Q: The target is a PilZ domain-containing protein from Methylobacterium.

Target sequence: MDEKRFSGRTDCFSAAHIVVEDTGRRLRCLVWNMSDTGALLEAGEDDAVPEAFTLLTAIDQTSRRCAVVRRTGARFGVVFVEG

Starting minibinder sequence: SKRERKIRRILRTLKRIEGLSKKQIKFIEELASLDDKEYDKVLAVLNDIVSFFMKQNQRRLQKLLAQ

Modelled complex:
């Protein structure tokens, strides 16, 4: 039973921008993995990532509203929060 | 080809930051199959972001060695 990959894009890699809604600033971001419900992201060490933001992925130009649920160093887990 | 060369460079750079899974490598290699307009746009963003994180990683390593 290792078919969980067709339910989401586990172990994908992408480049993205974090859009800080308050200011419209775009922060550079790596997507280390992504599923239907959330993602593991990495931002610059010196960037202040808010607890809610919009993620713009480069590959398909989709936008997703994200909430931060955990932080470990420059990496952080998010859940996608709109329908 | 020119696309293959650029993608290999991106993969080399990413591997210096983090080990990549076979699925992640395949995902990046498949970028060579995008049409010309999508490829140029995606590659420009990817190069910018990967270069940023590579420079950050080199700076971080230098701080650790200097301590």
């Amino acid at each position: 039973m290792d078919e969980k990959r067709f339910s989401g894009r586990t172990d994908c890699f992408s480049a993205a921008h974090i859009v800080v809604e308050d200011t419209g600033r775009r922060l550079r971001c790596l997507v280390w993995n992504m599923s239907d419900t959330g993602a593991l992201l990495e931002a610059g060490e010196d960037d202040a990532v808010p607890e809610a933001f919009t993620l713009l992925t480069a590959i398909d130009q989709t936008s997703r509203r994200c909430a931060v649920v955990r932080r470990t160093g420059a990496r952080f887990g998010v859940v996608f929060v709109e329908g | 080809s020119k696309r293959e060369r650029k993608i290999r460079r991106i993969l080399r750079t990413l591997k210096r930051i983090e080990g990549l899974s076979k699925k992640q490598i395949k995902f990046i290699e498949e970028l060579a199959s995008l049409d010309d307009k999508e490829y140029d746009k995606v590659l420009a963003v990817l190069n910018d972001i990967v270069s940023f994180f590579m420079k950050q990683n080199q700076r971080r390593l230098q701080k650790l060695l200097a301590q």

A: Every structure and outcome here is a computed prediction, not a measurement.

Q: The first mutant is L46→H, in the binder's second helix, where leucine grazes target F13 and A15. Might it be expected to bind more poorly than the starting design, our reference?

A: Yes, poorer binding is expected, so the reference stays. Histidine grazes the same residues, but binder L14 and Q24 lose their packing against target F13, and binder E18 loses its salt bridge to target R75. The more polar ring may disturb how the first helix sits in this design.

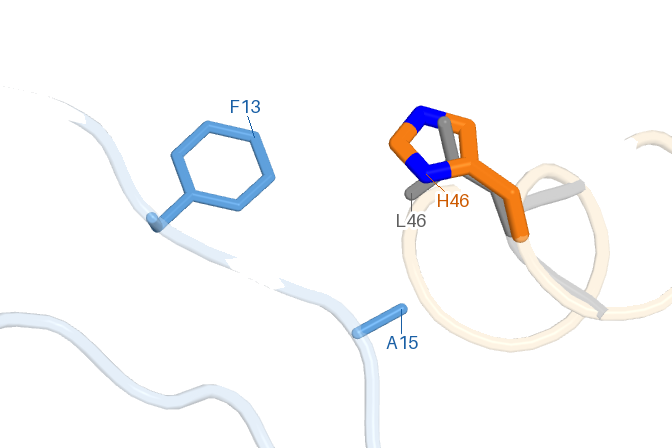
L46→H is shown with the old side chain in gray, the new one in orange, and target F13 and A15 in blue. Here and below, any dashes link polar atoms that lie close in one sampled model; the text counts only contacts that most of the models share.

Q: Next come L14→F, I49→V and F53→L. Binder L14, in the first helix, rests on target F13. In the second, I49 meets target A15, A16, R28 and L30, while F53 covers target R28, C29, L30, E42 and A43. Is this mutant predicted to outperform the reference?

A: No, it should underperform badly, and no reliable bound arrangement emerges. Smaller side chains at 49 and 53 may cover the target's strands less well, though no single substitution can be blamed.

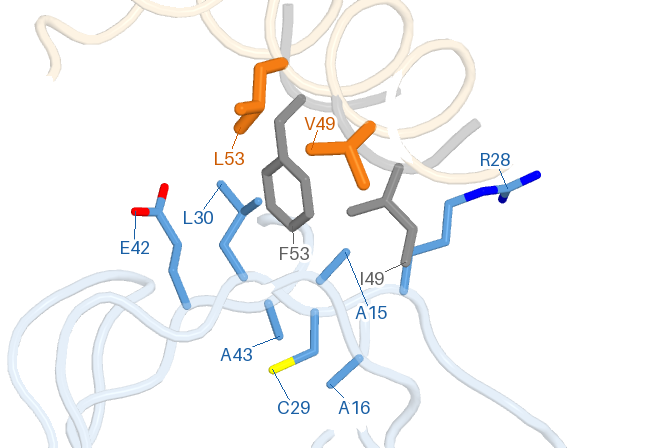
F53→L and I49→V are overlaid on the earlier pose beside target A15, A16, R28, C29, L30, E42 and A43.

Q: Binder F52, in the second helix, lies against target R28 and G44. Quick check on F52→Y: gain, loss, or wash?

A: A large predicted loss, with no dependable placement on the target. Tyrosine adds only a hydroxyl, so the site may lack room or a hydrogen-bond partner for it.

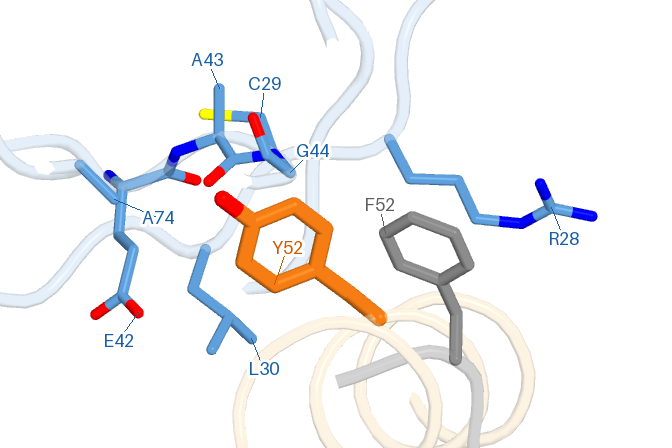
F52→Y is overlaid on the earlier pose near target R28, L30 and G44.

Q: Binder K23, in the first helix, only brushes target D11. What's the likely effect of K23→V?

A: Likely a large loss in binding, and the pose becomes uncertain. So faint a contact hardly explains it, though valine does remove a charge and is less suited to helices.

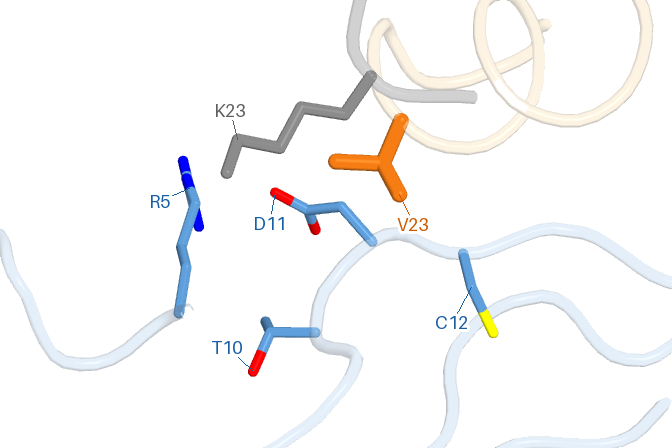
K23→V is set on the earlier pose beside target R5, T10, D11 and C12.

Q: Binder I28, in the first helix, leans on target F13. Is the I28→F mutant going to bind worse?

A: Yes, far worse by prediction, with no convincing complex. A bulky, rigid ring may not fit where isoleucine does.

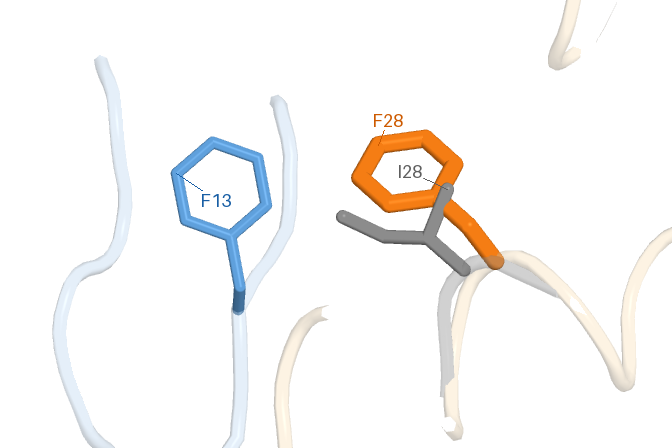
I28→F is overlaid on the earlier pose next to target F13.

Q: In the first helix, binder L20 skims target W32 and binder K23 skims target D11. In the second, V42 sits against target I59. What does combining L20→I, K23→W and V42→E do to binding?

A: It sharply weakens predicted binding and leaves the new contacts unresolved. Placing a charge against hydrophobic target I59 could be costly, but the other substitutions may also contribute.

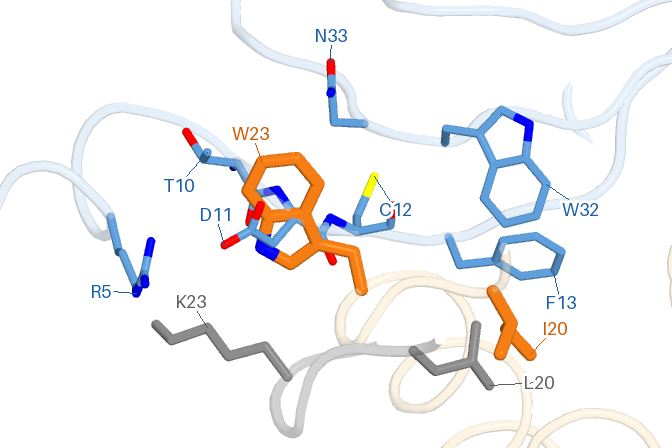
K23→W and L20→I are set on the earlier pose near target D11, F13 and W32.

Q: Binder Q24, in the first helix, contacts target F13 and hydrogen-bonds to the backbone of target W32. Might Q24→E be expected to bind more poorly?

A: Yes, much poorer binding is expected, without a trustworthy pose. This reference may rely on glutamine donating that hydrogen bond, which a charged glutamate cannot do.

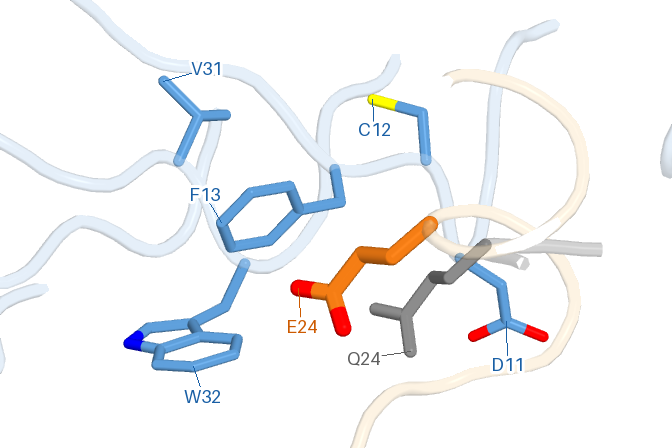
Q24→E is overlaid on the earlier pose near target D11, F13 and W32.

Q: Now take N47→E, I49→T and F53→M, all in the second helix. Binder N47 has no lasting contact, while I49 and F53 cover the strands around target R28 and L30. Should this mutant outperform the reference?

A: No, it is predicted to fall far short, and its placement is unclear. A smaller, polar residue at 49 and the missing ring at 53 plausibly erode the packing, but their effects cannot be separated.

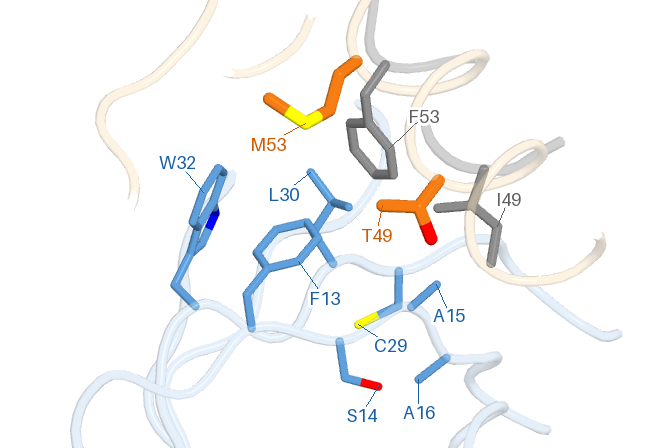
I49→T and F53→M are set on the earlier pose near target A15, A16, C29 and L30.

Q: Binder F27, in the first helix, nestles against target F13 and I59. In the second, Q56 meets target G44 and E45, hydrogen-bonding to the latter's backbone, and R60 just reaches that glutamate. F27→Y, Q56→F and R60→E: gain, loss, or wash?

A: A heavy predicted loss, with no clear binding mode. Phenylalanine cannot make glutamine's hydrogen bond, and the new glutamate may repel target E45. The added hydroxyl at 27 could matter too.

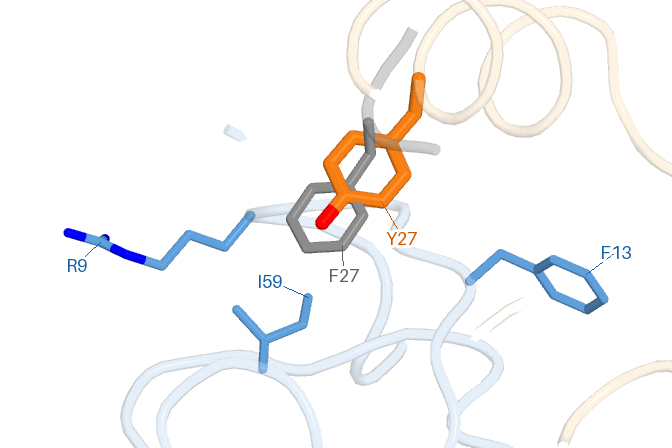
F27→Y is shown with target R9, F13 and I59.

Q: What's the likely effect of F53→S alone, replacing the binder ring that spans target R28, C29, L30, E42 and A43?

A: Likely a severe loss in binding, and the mutant cannot be placed reliably. Small, polar serine presumably leaves that broad patch uncovered.

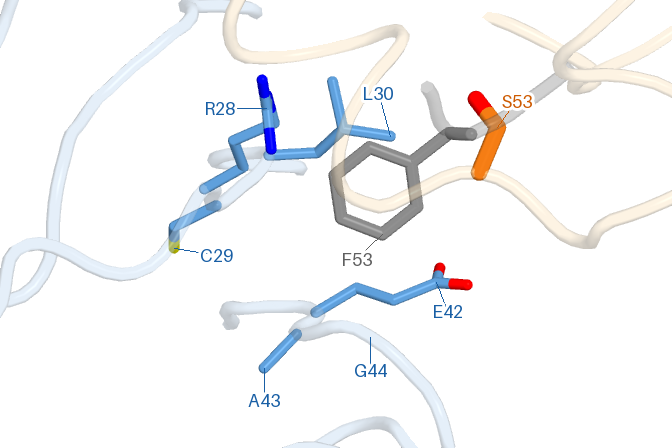
F53→S is overlaid on the earlier pose beside target R28, C29, L30, E42, A43 and G44.

Q: F52→N replaces the neighboring binder ring, which rests on target R28 and G44. Is this mutant going to bind worse?

A: Yes, it is predicted to be much worse, with no settled pose. Since tyrosine also fares badly, the site seems to prefer a wholly nonpolar ring, which can lie flat against arginine and glycine.

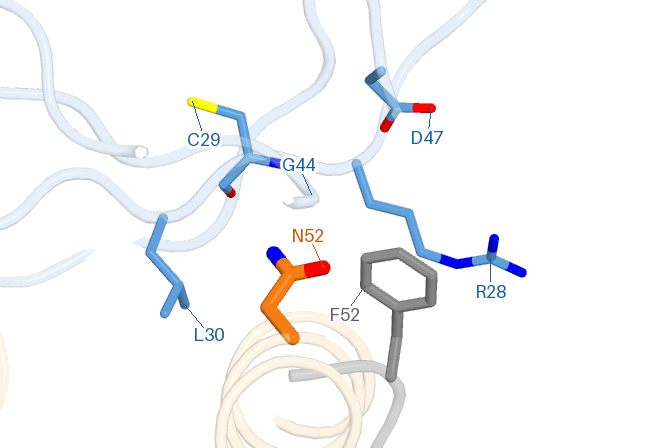
F52→N is set on the earlier pose near target R28, G44 and D47.

Q: Binder E30, in the first helix, makes no consistent contact with the target. What does E30→R do to binding?

A: It strengthens predicted binding, and this mutant becomes the reference. Arginine lies against target I59 and forms a salt bridge with target D60, so the charge reversal probably suits this acidic spot. The pose also shifts. Binder L14 gains target L30, while binder E18, Q24 and I28 lose, respectively, the salt bridge to target R75, the hydrogen bond to target W32 and the packing against target F13.

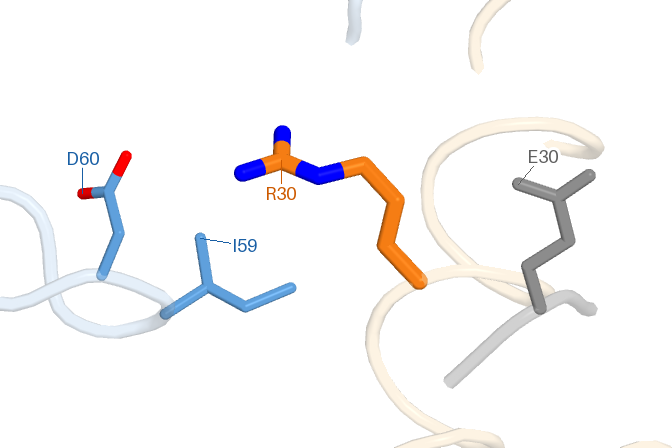
E30→R is shown with target I59 and D60.

Q: Binder F27 now contacts target F13, S14 and I59, binder F52 meets target R28 and G44, and binder R60 forms a salt bridge with target E45. Might a mutant with F27→I, F52→V and R60→A be expected to bind more poorly?

A: Yes, far poorer binding is expected, and no credible pose remains. Two rings and a salt bridge disappear together, so any of them could be responsible.

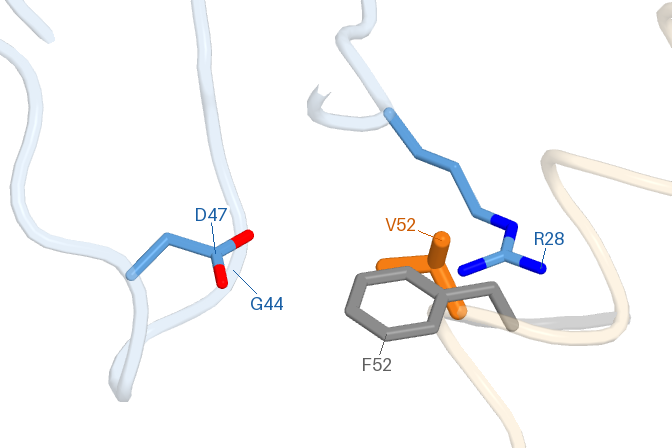
F52→V is overlaid on the earlier pose beside target R28, G44 and D47.

Q: Consider F27→K, V45→T and L46→H. Binder F27 lies on target F13, S14 and I59. In the second helix, V45 brushes target H17 and A58, and L46 brushes target A15. Is this mutant predicted to outperform the reference?

A: Yes, by a wide margin, and it becomes the new reference. Binder K27 rests on target I59, binder T45 settles against target A58, and binder H46 still only grazes target A15. The pose moves again: binder I17 gains target L30 and W32, binder L20 gains target F13, and binder L14 leaves target L30.

That new hydrophobic packing may explain the gain, but no one substitution earns the credit. L46→H alone is unfavorable in the starting design, so it may act differently here or simply be outweighed.

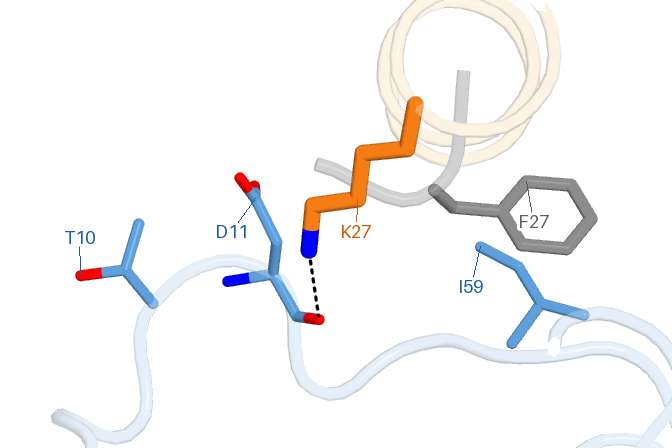
F27→K is shown near target T10, D11 and I59, with the old binder laid onto the new pose.

Q: In this reference, binder Q24 only skims target F13, S14 and I59. Q24→E again: gain, loss, or wash?

A: A predicted wash, so glutamine stays. Glutamate keeps the same light contacts, and a close approach between two positive charges, binder R16 and target R75, disappears. The substitution is probably tolerated now because position 24 has no backbone hydrogen bond to lose.

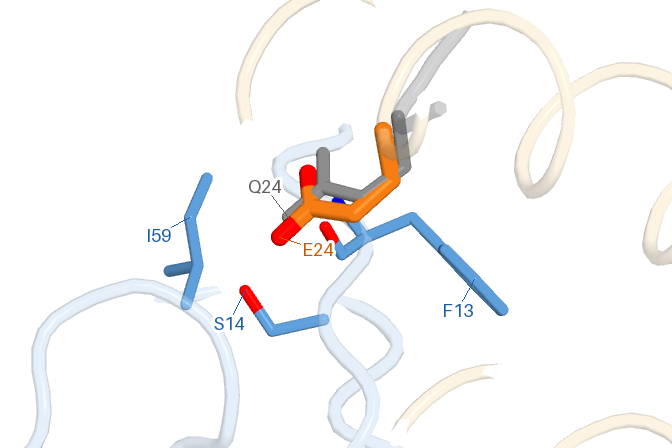
Q24→E is shown with target F13, S14 and I59.

Q: Binder L20 sits against target F13 and W32, binder K27 against target I59, and binder F53 on the patch around target L30. What's the likely effect of L20→I, K27→F and F53→M together?

A: Likely a major loss in binding, with the complex poorly defined. All three alter the shape of a contacting side chain, which suggests that hydrophobicity alone is not enough, though their separate costs are unknown.

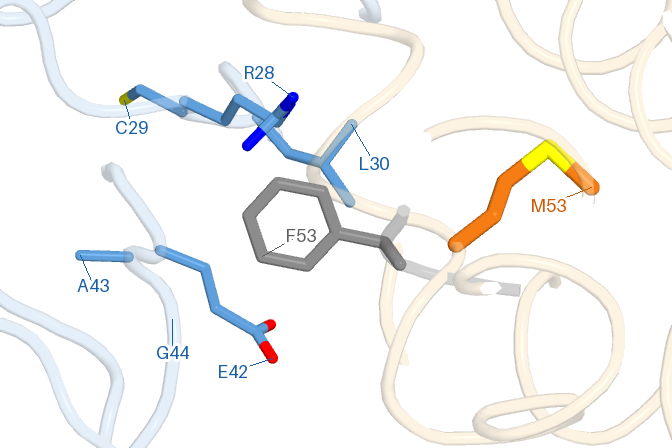
F53→M is set on the earlier pose beside target R28, C29, L30, E42, A43 and G44.

Q: Binder I10 and G19, in the first helix, and E38, in the second, have no persistent target contacts. Is a mutant with I10→T, G19→E and E38→K going to bind worse?

A: No, it should bind about equally, and the reference stands. None of the new side chains engages the target steadily, which probably explains the tolerance. Binder R16 again moves away from target R75, without evident benefit.

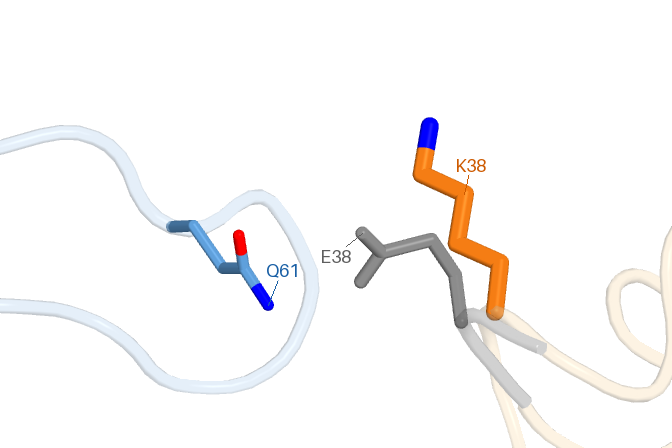
E38→K is shown with target Q61.

Q: Binder Q24 lightly touches target F13, S14 and I59, binder E38 has no regular partner, and binder R60 grazes target E45. What do Q24→E, E38→K and R60→K do to binding?

A: Nothing notable; predicted binding holds steady, and none is kept. Binder E24 hydrogen-bonds to target S14 and presses on target I59, while binder K38 stays free. Binder K60 lies against target E45 and forms a salt bridge. These polar contacts may only repay the cost of shedding water.

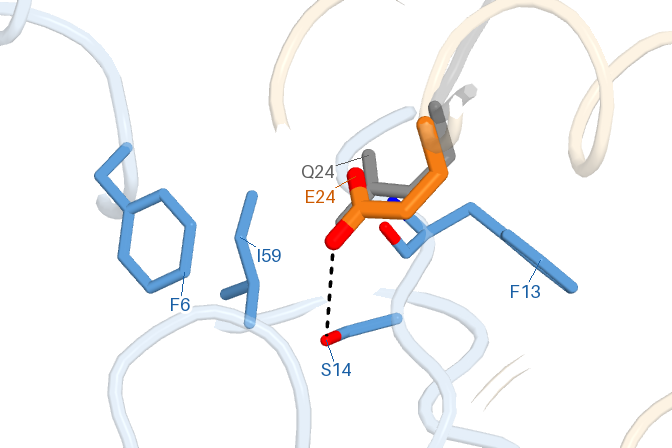
Q24→E is shown with target F6, F13, S14 and I59.

Q: Binder I17, in the first helix, rests on target L30 and W32, while binder Q24 and R60 have those same light contacts. Might a mutant with I17→M, Q24→E and R60→K be expected to bind more poorly?

A: No, predicted binding is similar, so the reference is unchanged. Binder M17 reaches target F13 as well as L30 and W32, binder E24 keeps only glancing contacts, and binder K60 again pairs with target E45. Methionine's extra reach may be offset by the cost of ordering a flexible chain.

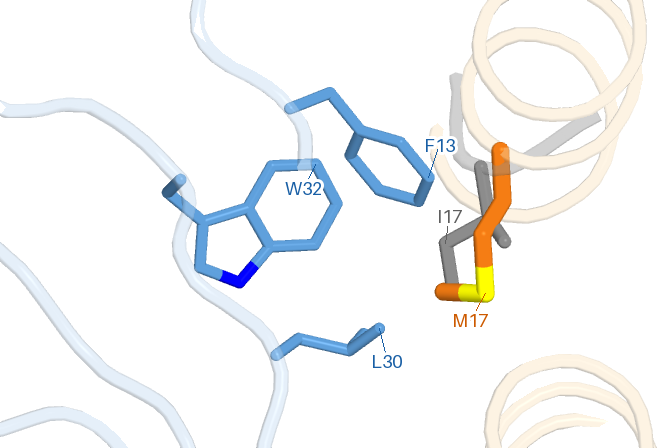
I17→M is shown with target F13, L30 and W32.

Q: Which design comes out best overall?

A: The one carrying E30→R together with F27→K, V45→T and L46→H. It is predicted to bind far better than the start, and its interface is modelled with confidence.

Final sequence: SKRERKIRRILRTLKRIEGLSKKQIKKIERLASLDDKEYDKVLATHNDIVSFFMKQNQRRLQKLLAQ

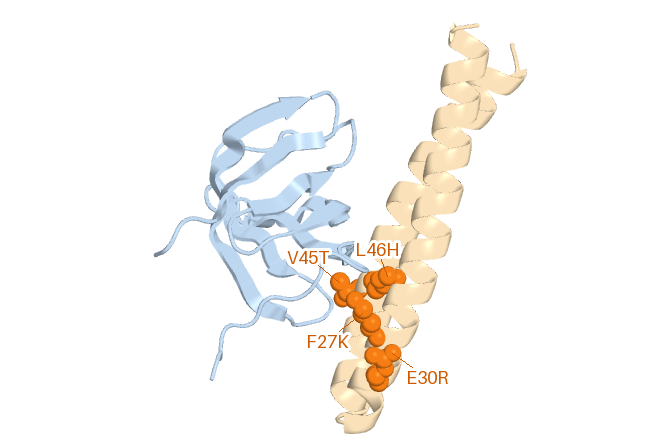
The whole final complex shows the target in pale blue and the binder in pale orange, with side chains that differ from the start as orange spheres.

Q: What does this target want from a binder?

A: The predictions favor a hydrophobic center on the second helix: I49 against target A15, A16, H17 and R28; F52 against target R28 and G44; and F53 across target R28, C29, L30, E42 and A43. Single substitutions support both phenylalanines, whereas the evidence for I49 comes from combinations. Polar contacts flank this center, with binder D48 forming a salt bridge to target R28 and binder Q56 hydrogen-bonding to the backbone of target E45.

They also favor aliphatic side chains at binder 17 and 20 to cover target F13, L30 and W32, with binder R16 also lying on that tryptophan. Binder K27, I28, L31 and V42 surround target I59 with hydrocarbon, and binder T45 meets target A58. Arginine is preferred to glutamate at binder 30, although its salt bridge is not among the final contacts.

The predictions argue against small or polar replacements at binder 52 and 53, and against even an added hydroxyl at 52. In the starting pose, they also disfavor valine at 23, phenylalanine at 28, and glutamate at 24 while glutamine there bonds to the target's backbone.